User: The target is a heme-binding protein: MVMKLDDARKIIDAGLAKAKEIGVNISIVVVNEEAHVISLSRMDGAGFLTPDIALGKAGAAAAFKRSSAEIQTAAENRQTFFSGISILAHGRFLAGMGGLPILKDKQILGAVGVSGAKPEQDQEIAQVGINAL

The starting antibody Fv is: VH: DVQLQESGPSLVKPSQTLSLTCSVTGDSKSAKRLSWIRKFPGNRLEYMGYVSKKGYTGYNPSLKSRISITRDTSKNQYYLDLNSVTTEDTATYYCANGFFDYWGQGTLVTVSA VL: DIVLTQSPATLSVTPGNSVSLSCRASQSVGTILHWYQQKSHESPRLLIKYASKLESGIPSRFRGRGRGTRFRLSINSVETEDFGMYFCQQTLSFHPTFGGGTKLEIK

Backbone model:
């Protein structure tokens, strides 16, 4: 019914292992369906904004039930509107590669978000994380 | 190594539910998600969805509410149910692991009156 | 949905020659595109992940390149076991999609 901490930790551990394999320093977060943090890890050396950016990507994925990359074209075409959404969500909404939703029985339970590497690497790490469930 | 095998009826009548089973053996990493993919006549592939061992899912929106993918943890088996089938659902159905490294051999399902 | 368009639909080649297959995405997928081979009466086989990363056990005559919306799969010196269908797949979106395939056949 709800996103459990133990499952969030599995996602995070798998994502951190992938980041180490690639040789990048990232932040990874798992949020519930309202984009509230369940667990977040910031690797040593990850940039100071990476926790916030990862949270924004997770929030977008949770809100739209899609990868945060899928909404990037719409966000670029409607920049004022999507900037407004980010403000209203207190920064928990950001388009771009690295965020993936978590669903069970067609119900949204939360999302994972990753930031700190190249966009495609952030996406790969998020995908490896969610595939560990 | 993991081995995947699809089983179920080869013929289903229109408006009925297509039900398939994927049996997984030899997988010491059995906590991985399982996906269903189908190949239509004419060689077009369509991703249908997945279920994880803990019951997390992701379904192709084009299948809407017709699809359900479930699992039985005690039997290491995964199930595909596709409701209200038509002749356009005639395809070879595959199961695959979450990284698509391992696929079953596929099973042809014909939807015909 | 992210649509993948493969061309040509059919490619005839004499063994020993080289070929290149194209995959075009309807929007950028970065490098999150993968290639599969499927021979008659077999399951799809993963060849290349993330545009250019060759899978273990796949011959080095296979090479993938591309980024964004345009991708190619090259086969240097085609061998008789290479004939069959080739599919590209994107996994950037939550619901992966496949291209329509290219049939590689003997000339």
């Amino acid at each position: 019914m709800v996103m459990k901490l133990d499952d969030a930790r599995k996602i995070i551990d798998a994502g951190l292992a992938k980041a180490k394999e690639i040789g990048v320093n990232i932040s990874i977060v798992v949020v519930n369906e309202e984009a509230h943090v369940i667990s977040l890890s910031r690797m040593d050396g990850a940039g100071f904004l990476t926790p916030d950016i990862a949270l924004g990507k997770a929030g977008a994925a949770a809100a739209f039930k899609r990868s945060s990359a899928e909404i990037q074209t719409a966000a670029e075409n409607r920049q004022t509107f999507f900037s407004g959404i980010s403000i209203l969500a207190h920064g928990r909404f950001l388009a771009g590669m690295g965020g993936l939703p978590i669903l069970k029985d067609k119900q949204i339970l939360g999302a994972v978000g990753v930031s700190g590497a190249k966009p495609e690497q952030d996406q790969e790490i998020a995908q490896v994380g969610i595939n560990a469930l | 190594d993991v081995q995947l095998q699809e089983s179920g009826p080869s013929l289903v009548k229109p408006s009925q539910t297509l039900s398939l089973t994927c049996s997984v053996t030899g997988d010491s990493k059995s906590a991985k998600r399982l996906s269903w993919i189908r190949k239509f006549p004419g060689n077009r592939l369509e991703y249908m969805g997945y279920v994880s061992k803990k019951g997390y899912t992701g379904y192709n929106p084009s299948l809407k509410s017709r699809i359900s993918i479930t699992r039985d943890t005690s039997k290491n088996q995964y199930y595909l149910d596709l409701n209200s089938v038509t002749t356009e659902d005639t395809a070879t159905y595959y199961c695959a692991n979450g990284f698509f490294d391992y696929w079953g051999q596929g099973t042809l399902v014909t939807v015909s009156a | 949905d992210i649509v993948l368009t493969q061309s040509p639909a059919t490619l005839s080649v004499t063994p020993g020659n080289s070929v290149s297959l194209s995959c075009r995405a309807s929007q950028s997928v970065g490098t999150i595109l993968h290639w599969y081979q499927q021979k008659s009466h077999e399951s799809p086989r993963l060849l290349i992940k993330y545009a250019s990363k060759l899978e273990s056990g796949i011959p080095s005559r296979f090479r993938g390149r591309g980024r964004g919306t345009r991708f190619r799969l090259s086969i240097n010196s085609v061998e008789t076991e290479d004939f069959g269908m080739y599919f590209c797949q994107q996994t950037l979106s939550f619901h992966p999609t496949f291209g329509g395939g290219t049939k590689l056949e003997i000339k």

Advisor: Every structure and effect on binding discussed here is a computed estimate, not a measurement.

User: Number each chain sequentially, with H: for heavy, L: for light and no prefix for the target. H:R33, in CDR-H1, lies against N131 and hydrogen-bonds to it. How does H:R33Q stack up against the starting design?

Advisor: Behind it in predicted binding, so the start remains the working design. Glutamine only grazes N131, and the antibody shifts. The light chain picks up contacts with E120 and E124, but the salt bridge from L:R67 to E120 breaks. Packing against N131 may help hold the antibody in place.

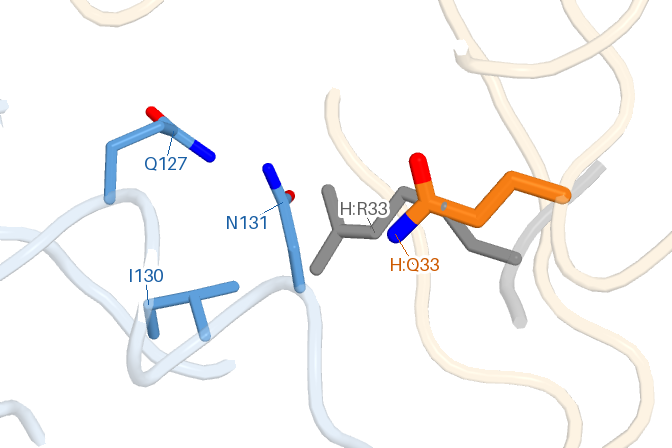
H:R33Q beside Q127, I130 and N131, with the old side chain gray, the new one orange and target residues blue. The close-ups each come from a single predicted structure, whose polar contacts are dashed; only those that persist from model to model count as bonds in the text.

User: H:A31 has no stable contact with the target. Is H:A31L, paired with H:R33N at the N131 contact, a downgrade?

Advisor: Yes, a large predicted downgrade, with no dependable binding pose. Asparagine may be too short and polar to cover N131, though its effect cannot be separated from the leucine's.

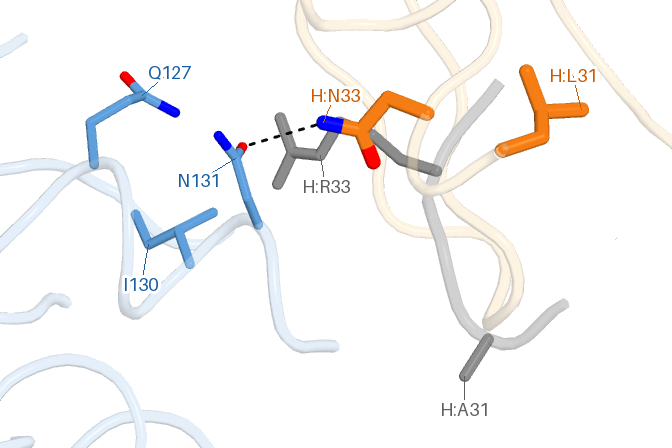
H:A31L and H:R33N with target residues Q127, I130 and N131.

User: H:K54, in CDR-H2, forms a salt bridge with D7, rests against both D7 and the like-charged K10, and has a backbone hydrogen bond with K104. What happens to binding with H:K54N?

Advisor: It likely goes down. Of those contacts, asparagine keeps only the backbone bond. Lysine's reach and attraction to D7 seem to outweigh any repulsion from K10.

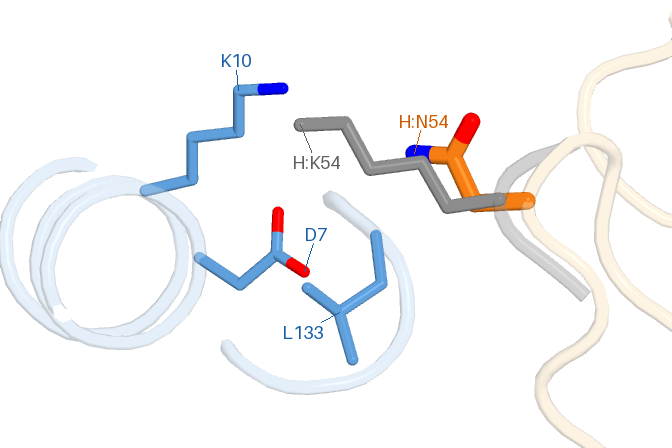
H:K54N with target residues D7, K10 and L133.

User: What does H:R33S, replacing the arginine against N131, do to affinity?

Advisor: It is predicted to lower it sharply. No reliable arrangement of the complex emerges, plausibly because serine is too small to supply the packing that arginine's long stem provides.

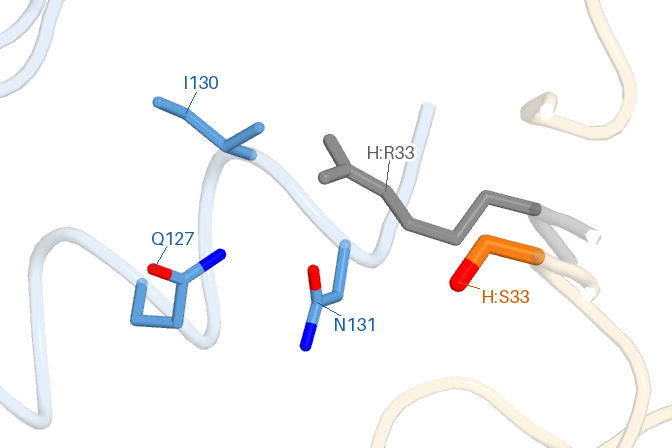
H:R33S with target residues Q127, I130 and N131.

User: L:I32, in CDR-L1, sits against E120 and Q123. Evaluate L:I32F together with H:R33Y at the N131 contact.

Advisor: This variant probably underperforms the working design by a wide margin. Its placement on the target is uncertain. Rigid aromatic rings may fit poorly against these helical residues, but either substitution could be responsible.

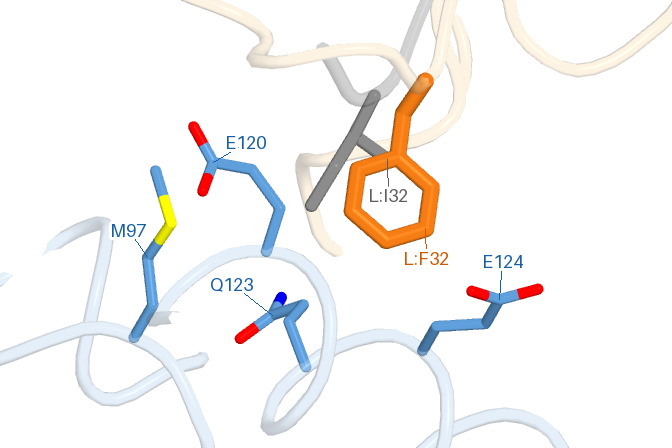
L:I32F with target residues M97, E120, Q123 and E124.

User: L:S93, in CDR-L3, touches E70. Does L:S93K sacrifice binding strength?

Advisor: Yes, a great deal of predicted strength is lost. Lysine near a glutamate might suggest a salt bridge, yet the antibody finds no convincing pose, leaving no contacts to explain the result. One possibility is that the site has room only for a small residue.

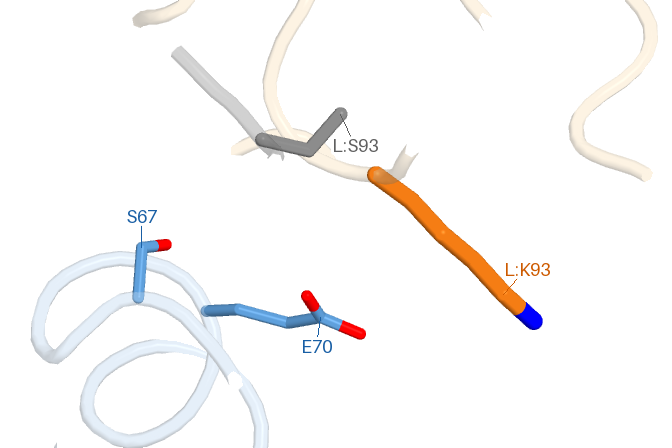
L:S93K with target residues S67 and E70.

User: Next door, L:L92 contacts A69, M97 and Q123, with backbone hydrogen bonds to S67 and Q123. How does L:L92V compare with the working design?

Advisor: It comes out ahead in the predictions and is carried forward. Valine keeps the backbone bonds and the M97 contact while giving up packing against A69 and Q123, and L:Q27 gains a hydrogen bond to the A69 backbone. The shorter, beta-branched side chain may let the loop settle more comfortably.

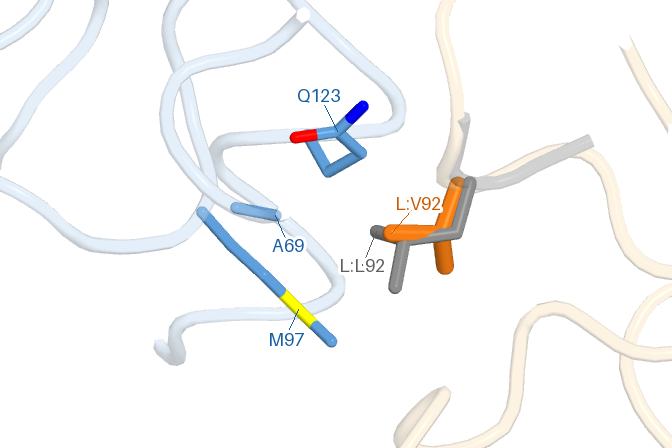
L:L92V with target residues A69, M97 and Q123.

User: H:K32 only brushes N131 and L133, and L:G30, in CDR-L1, does the same with M97 and E120. Should H:K32P with L:G30S be considered a downgrade?

Advisor: Yes, it is expected to bind less well. Serine meets M97 and hydrogen-bonds to E120, but proline hardly reaches N131, and neighboring H:R33 loses a hydrogen bond to the I130 backbone. Proline may distort CDR-H1, or CDR-L1 may need glycine's flexibility.

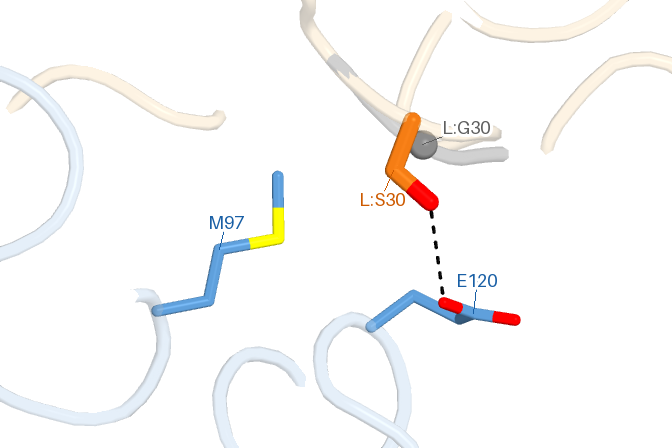
L:G30S with target residues M97 and E120.

User: In the working design, H:R33 bonds to N131 and the I130 backbone, while H:K53 leans on L133. What happens to binding with H:R33L and H:K53R?

Advisor: It likely goes up, and both substitutions join the working design. Leucine lies against N131 without those hydrogen bonds, and H:R53 makes a backbone-to-backbone bond with L133. H:K32 now settles on N131, H:F99 reaches V128, and L:T31 gains a backbone bond with E120.

Given the other variants at H:33, aliphatic packing may matter more there than charge or hydrogen bonding. Still, neither substitution can be credited alone.

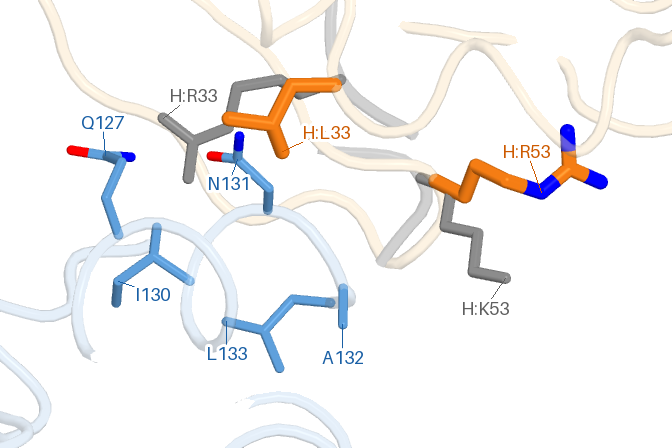
H:R33L and H:K53R with target residues Q127, I130, N131, A132 and L133.

User: H:Y50 makes glancing contact with I130, as L:G30 does with M97 and E120. What do H:Y50I and L:G30A together do to affinity?

Advisor: They lower the predicted affinity greatly. Alanine presses against M97 and E120, but isoleucine has no lasting contact with the target. H:K32 loses its packing on N131, H:S52 its packing on L133, and H:R53 its backbone bond to L133. The tyrosine may brace the heavy-chain loops, although the added methyl group at L:30 could also be at fault.

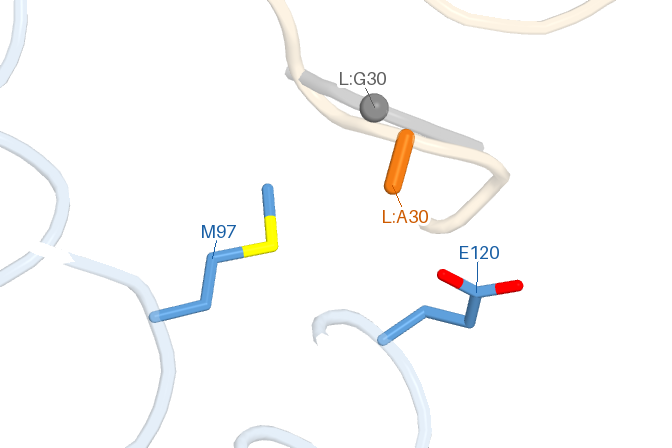
L:G30A with target residues M97 and E120.

User: H:K54 now lies against D7, K10 and L133, still with its salt bridge to D7. Evaluate H:K54Y against the working design.

Advisor: It probably underperforms. Tyrosine retains the K10 and L133 contacts and the backbone bond with K104, but loses D7, while H:Y56 slips off K104. As with asparagine, the missing charge pair is a likely cause.

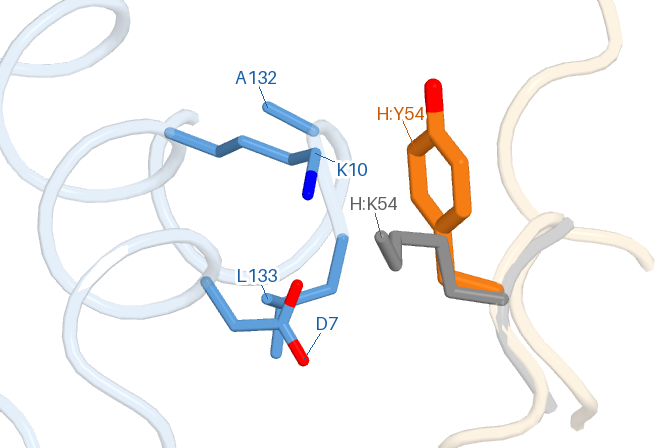
H:K54Y with target residues D7, K10, A132 and L133.

User: In CDR-H2, H:S52 touches L133 and hydrogen-bonds to its backbone, while H:T57 pairs backbone to backbone with the strand residue L103. Does combining H:S52T and H:T57D sacrifice binding strength?

Advisor: No, predicted strength improves, and both are carried forward. Threonine preserves serine's contacts, and H:K54 gains a backbone bond with L133. Aspartate keeps the L103 pairing, rests against K104 and hydrogen-bonds to the backbone of D105 and K106.

A carboxylate is a good acceptor for backbone NH groups, which may outweigh the nearby negative charge of D105 and the loss of H:F99's contact with N131. Threonine could also contribute by stiffening the loop, so the gain belongs to the pair.

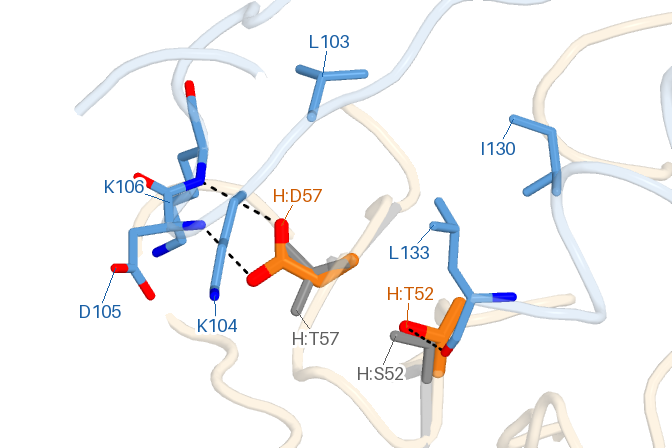
H:S52T and H:T57D with target residues L103, K104, D105, K106, I130 and L133.

User: H:K54 holds its D7 salt bridge, and L:G30 still skims M97 and E120. How does H:K54N with L:G30L stack up against the working design?

Advisor: Behind it, as modelled. Asparagine hydrogen-bonds to D7 and stays on L133, but the salt bridge and K104 bond disappear. Leucine reaches A69, Q72 and M97, and L:K49 forms a salt bridge with E124, while H:D57 and H:I67 lose their bonds to K106. The new contacts apparently do not make up for the heavy chain's losses, consistent with H:K54N alone.

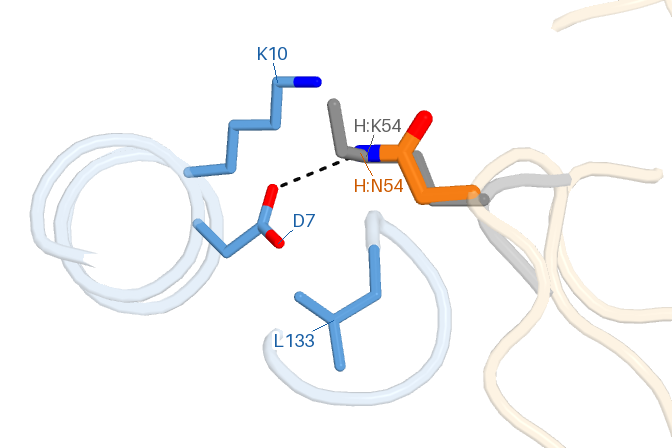
H:K54N with target residues D7, K10 and L133.

User: L:I32 contacts M97, E120 and Q123. L:F94 covers P101 and L103 and has a backbone hydrogen bond with E70. Is L:I32L with L:F94I a downgrade?

Advisor: No, it is predicted to be essentially a lateral move, and the working design stays unchanged. Leucine keeps the same partners at L:32, whereas L:I94 retains only P101, and H:D57 loses contacts with K104 and K106. New hydrogen bonds from L:T31 to E120 and L:Y50 to E124 may offset those losses.

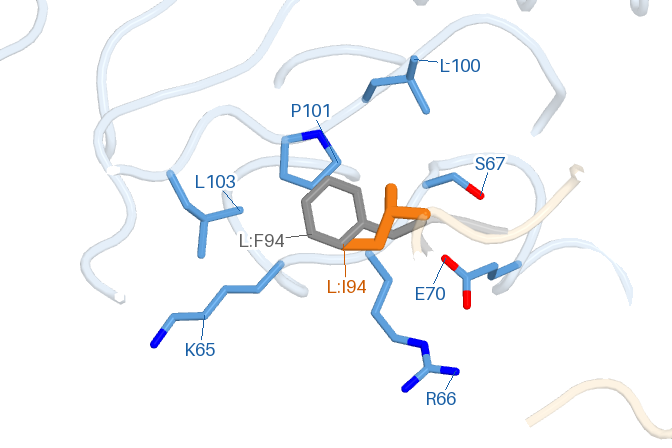
L:F94I with target residues including E70, P101 and L103.

User: Which design is best overall?

Advisor: The one carrying H:R33L, H:S52T, H:K53R, H:T57D and L:L92V. It is predicted to bind far better than the start, and its interface is modelled with confidence.

Its sequence is: VH: DVQLQESGPSLVKPSQTLSLTCSVTGDSKSAKLLSWIRKFPGNRLEYMGYVTRKGYDGYNPSLKSRISITRDTSKNQYYLDLNSVTTEDTATYYCANGFFDYWGQGTLVTVSA VL: DIVLTQSPATLSVTPGNSVSLSCRASQSVGTILHWYQQKSHESPRLLIKYASKLESGIPSRFRGRGRGTRFRLSINSVETEDFGMYFCQQTVSFHPTFGGGTKLEIK

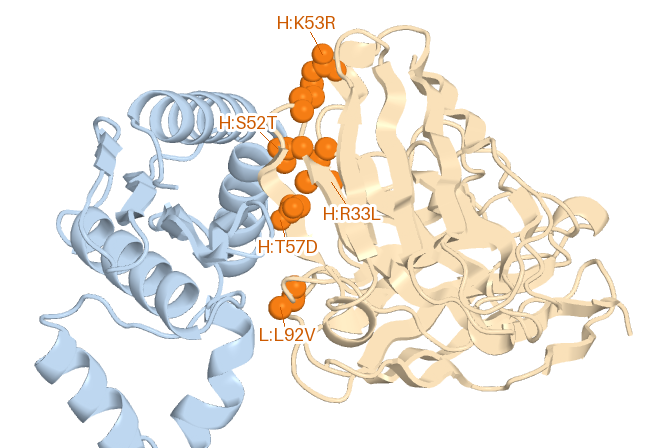
The whole final complex, with the target pale blue, the binder pale orange and side chains that differ from the start as orange spheres.

User: What does this target want from a binder?

Advisor: The predictions favor a CDR-H2 that grips D7, the L103 to K106 stretch and the terminal L133, often through backbone hydrogen bonds. That means lysine at H:54 for the D7 salt bridge and, supported as a pair, threonine at H:52 with aspartate at H:57. H:Y56 adds aromatic packing, though no variant tests it. Against N131, they favor a medium aliphatic side chain, with leucine at H:33 accompanied by arginine at H:53.

On the light chain, they favor compact residues near S67 and E70: valine at L:92 and serine at L:93. Hydrophobic residues at L:32 and L:94 cover M97 and P101 and tolerate a joint swap to leucine and isoleucine.

The predictions argue against shorter polar residues at H:33, losing the charge at H:54 and lysine at L:93. Based only on paired substitutions, they also discourage replacing L:G30 or H:Y50, proline at H:32, and aromatic rings at H:33 and L:32. Extra contacts at L:30 bring no predicted gain when the heavy chain's hold loosens along with them.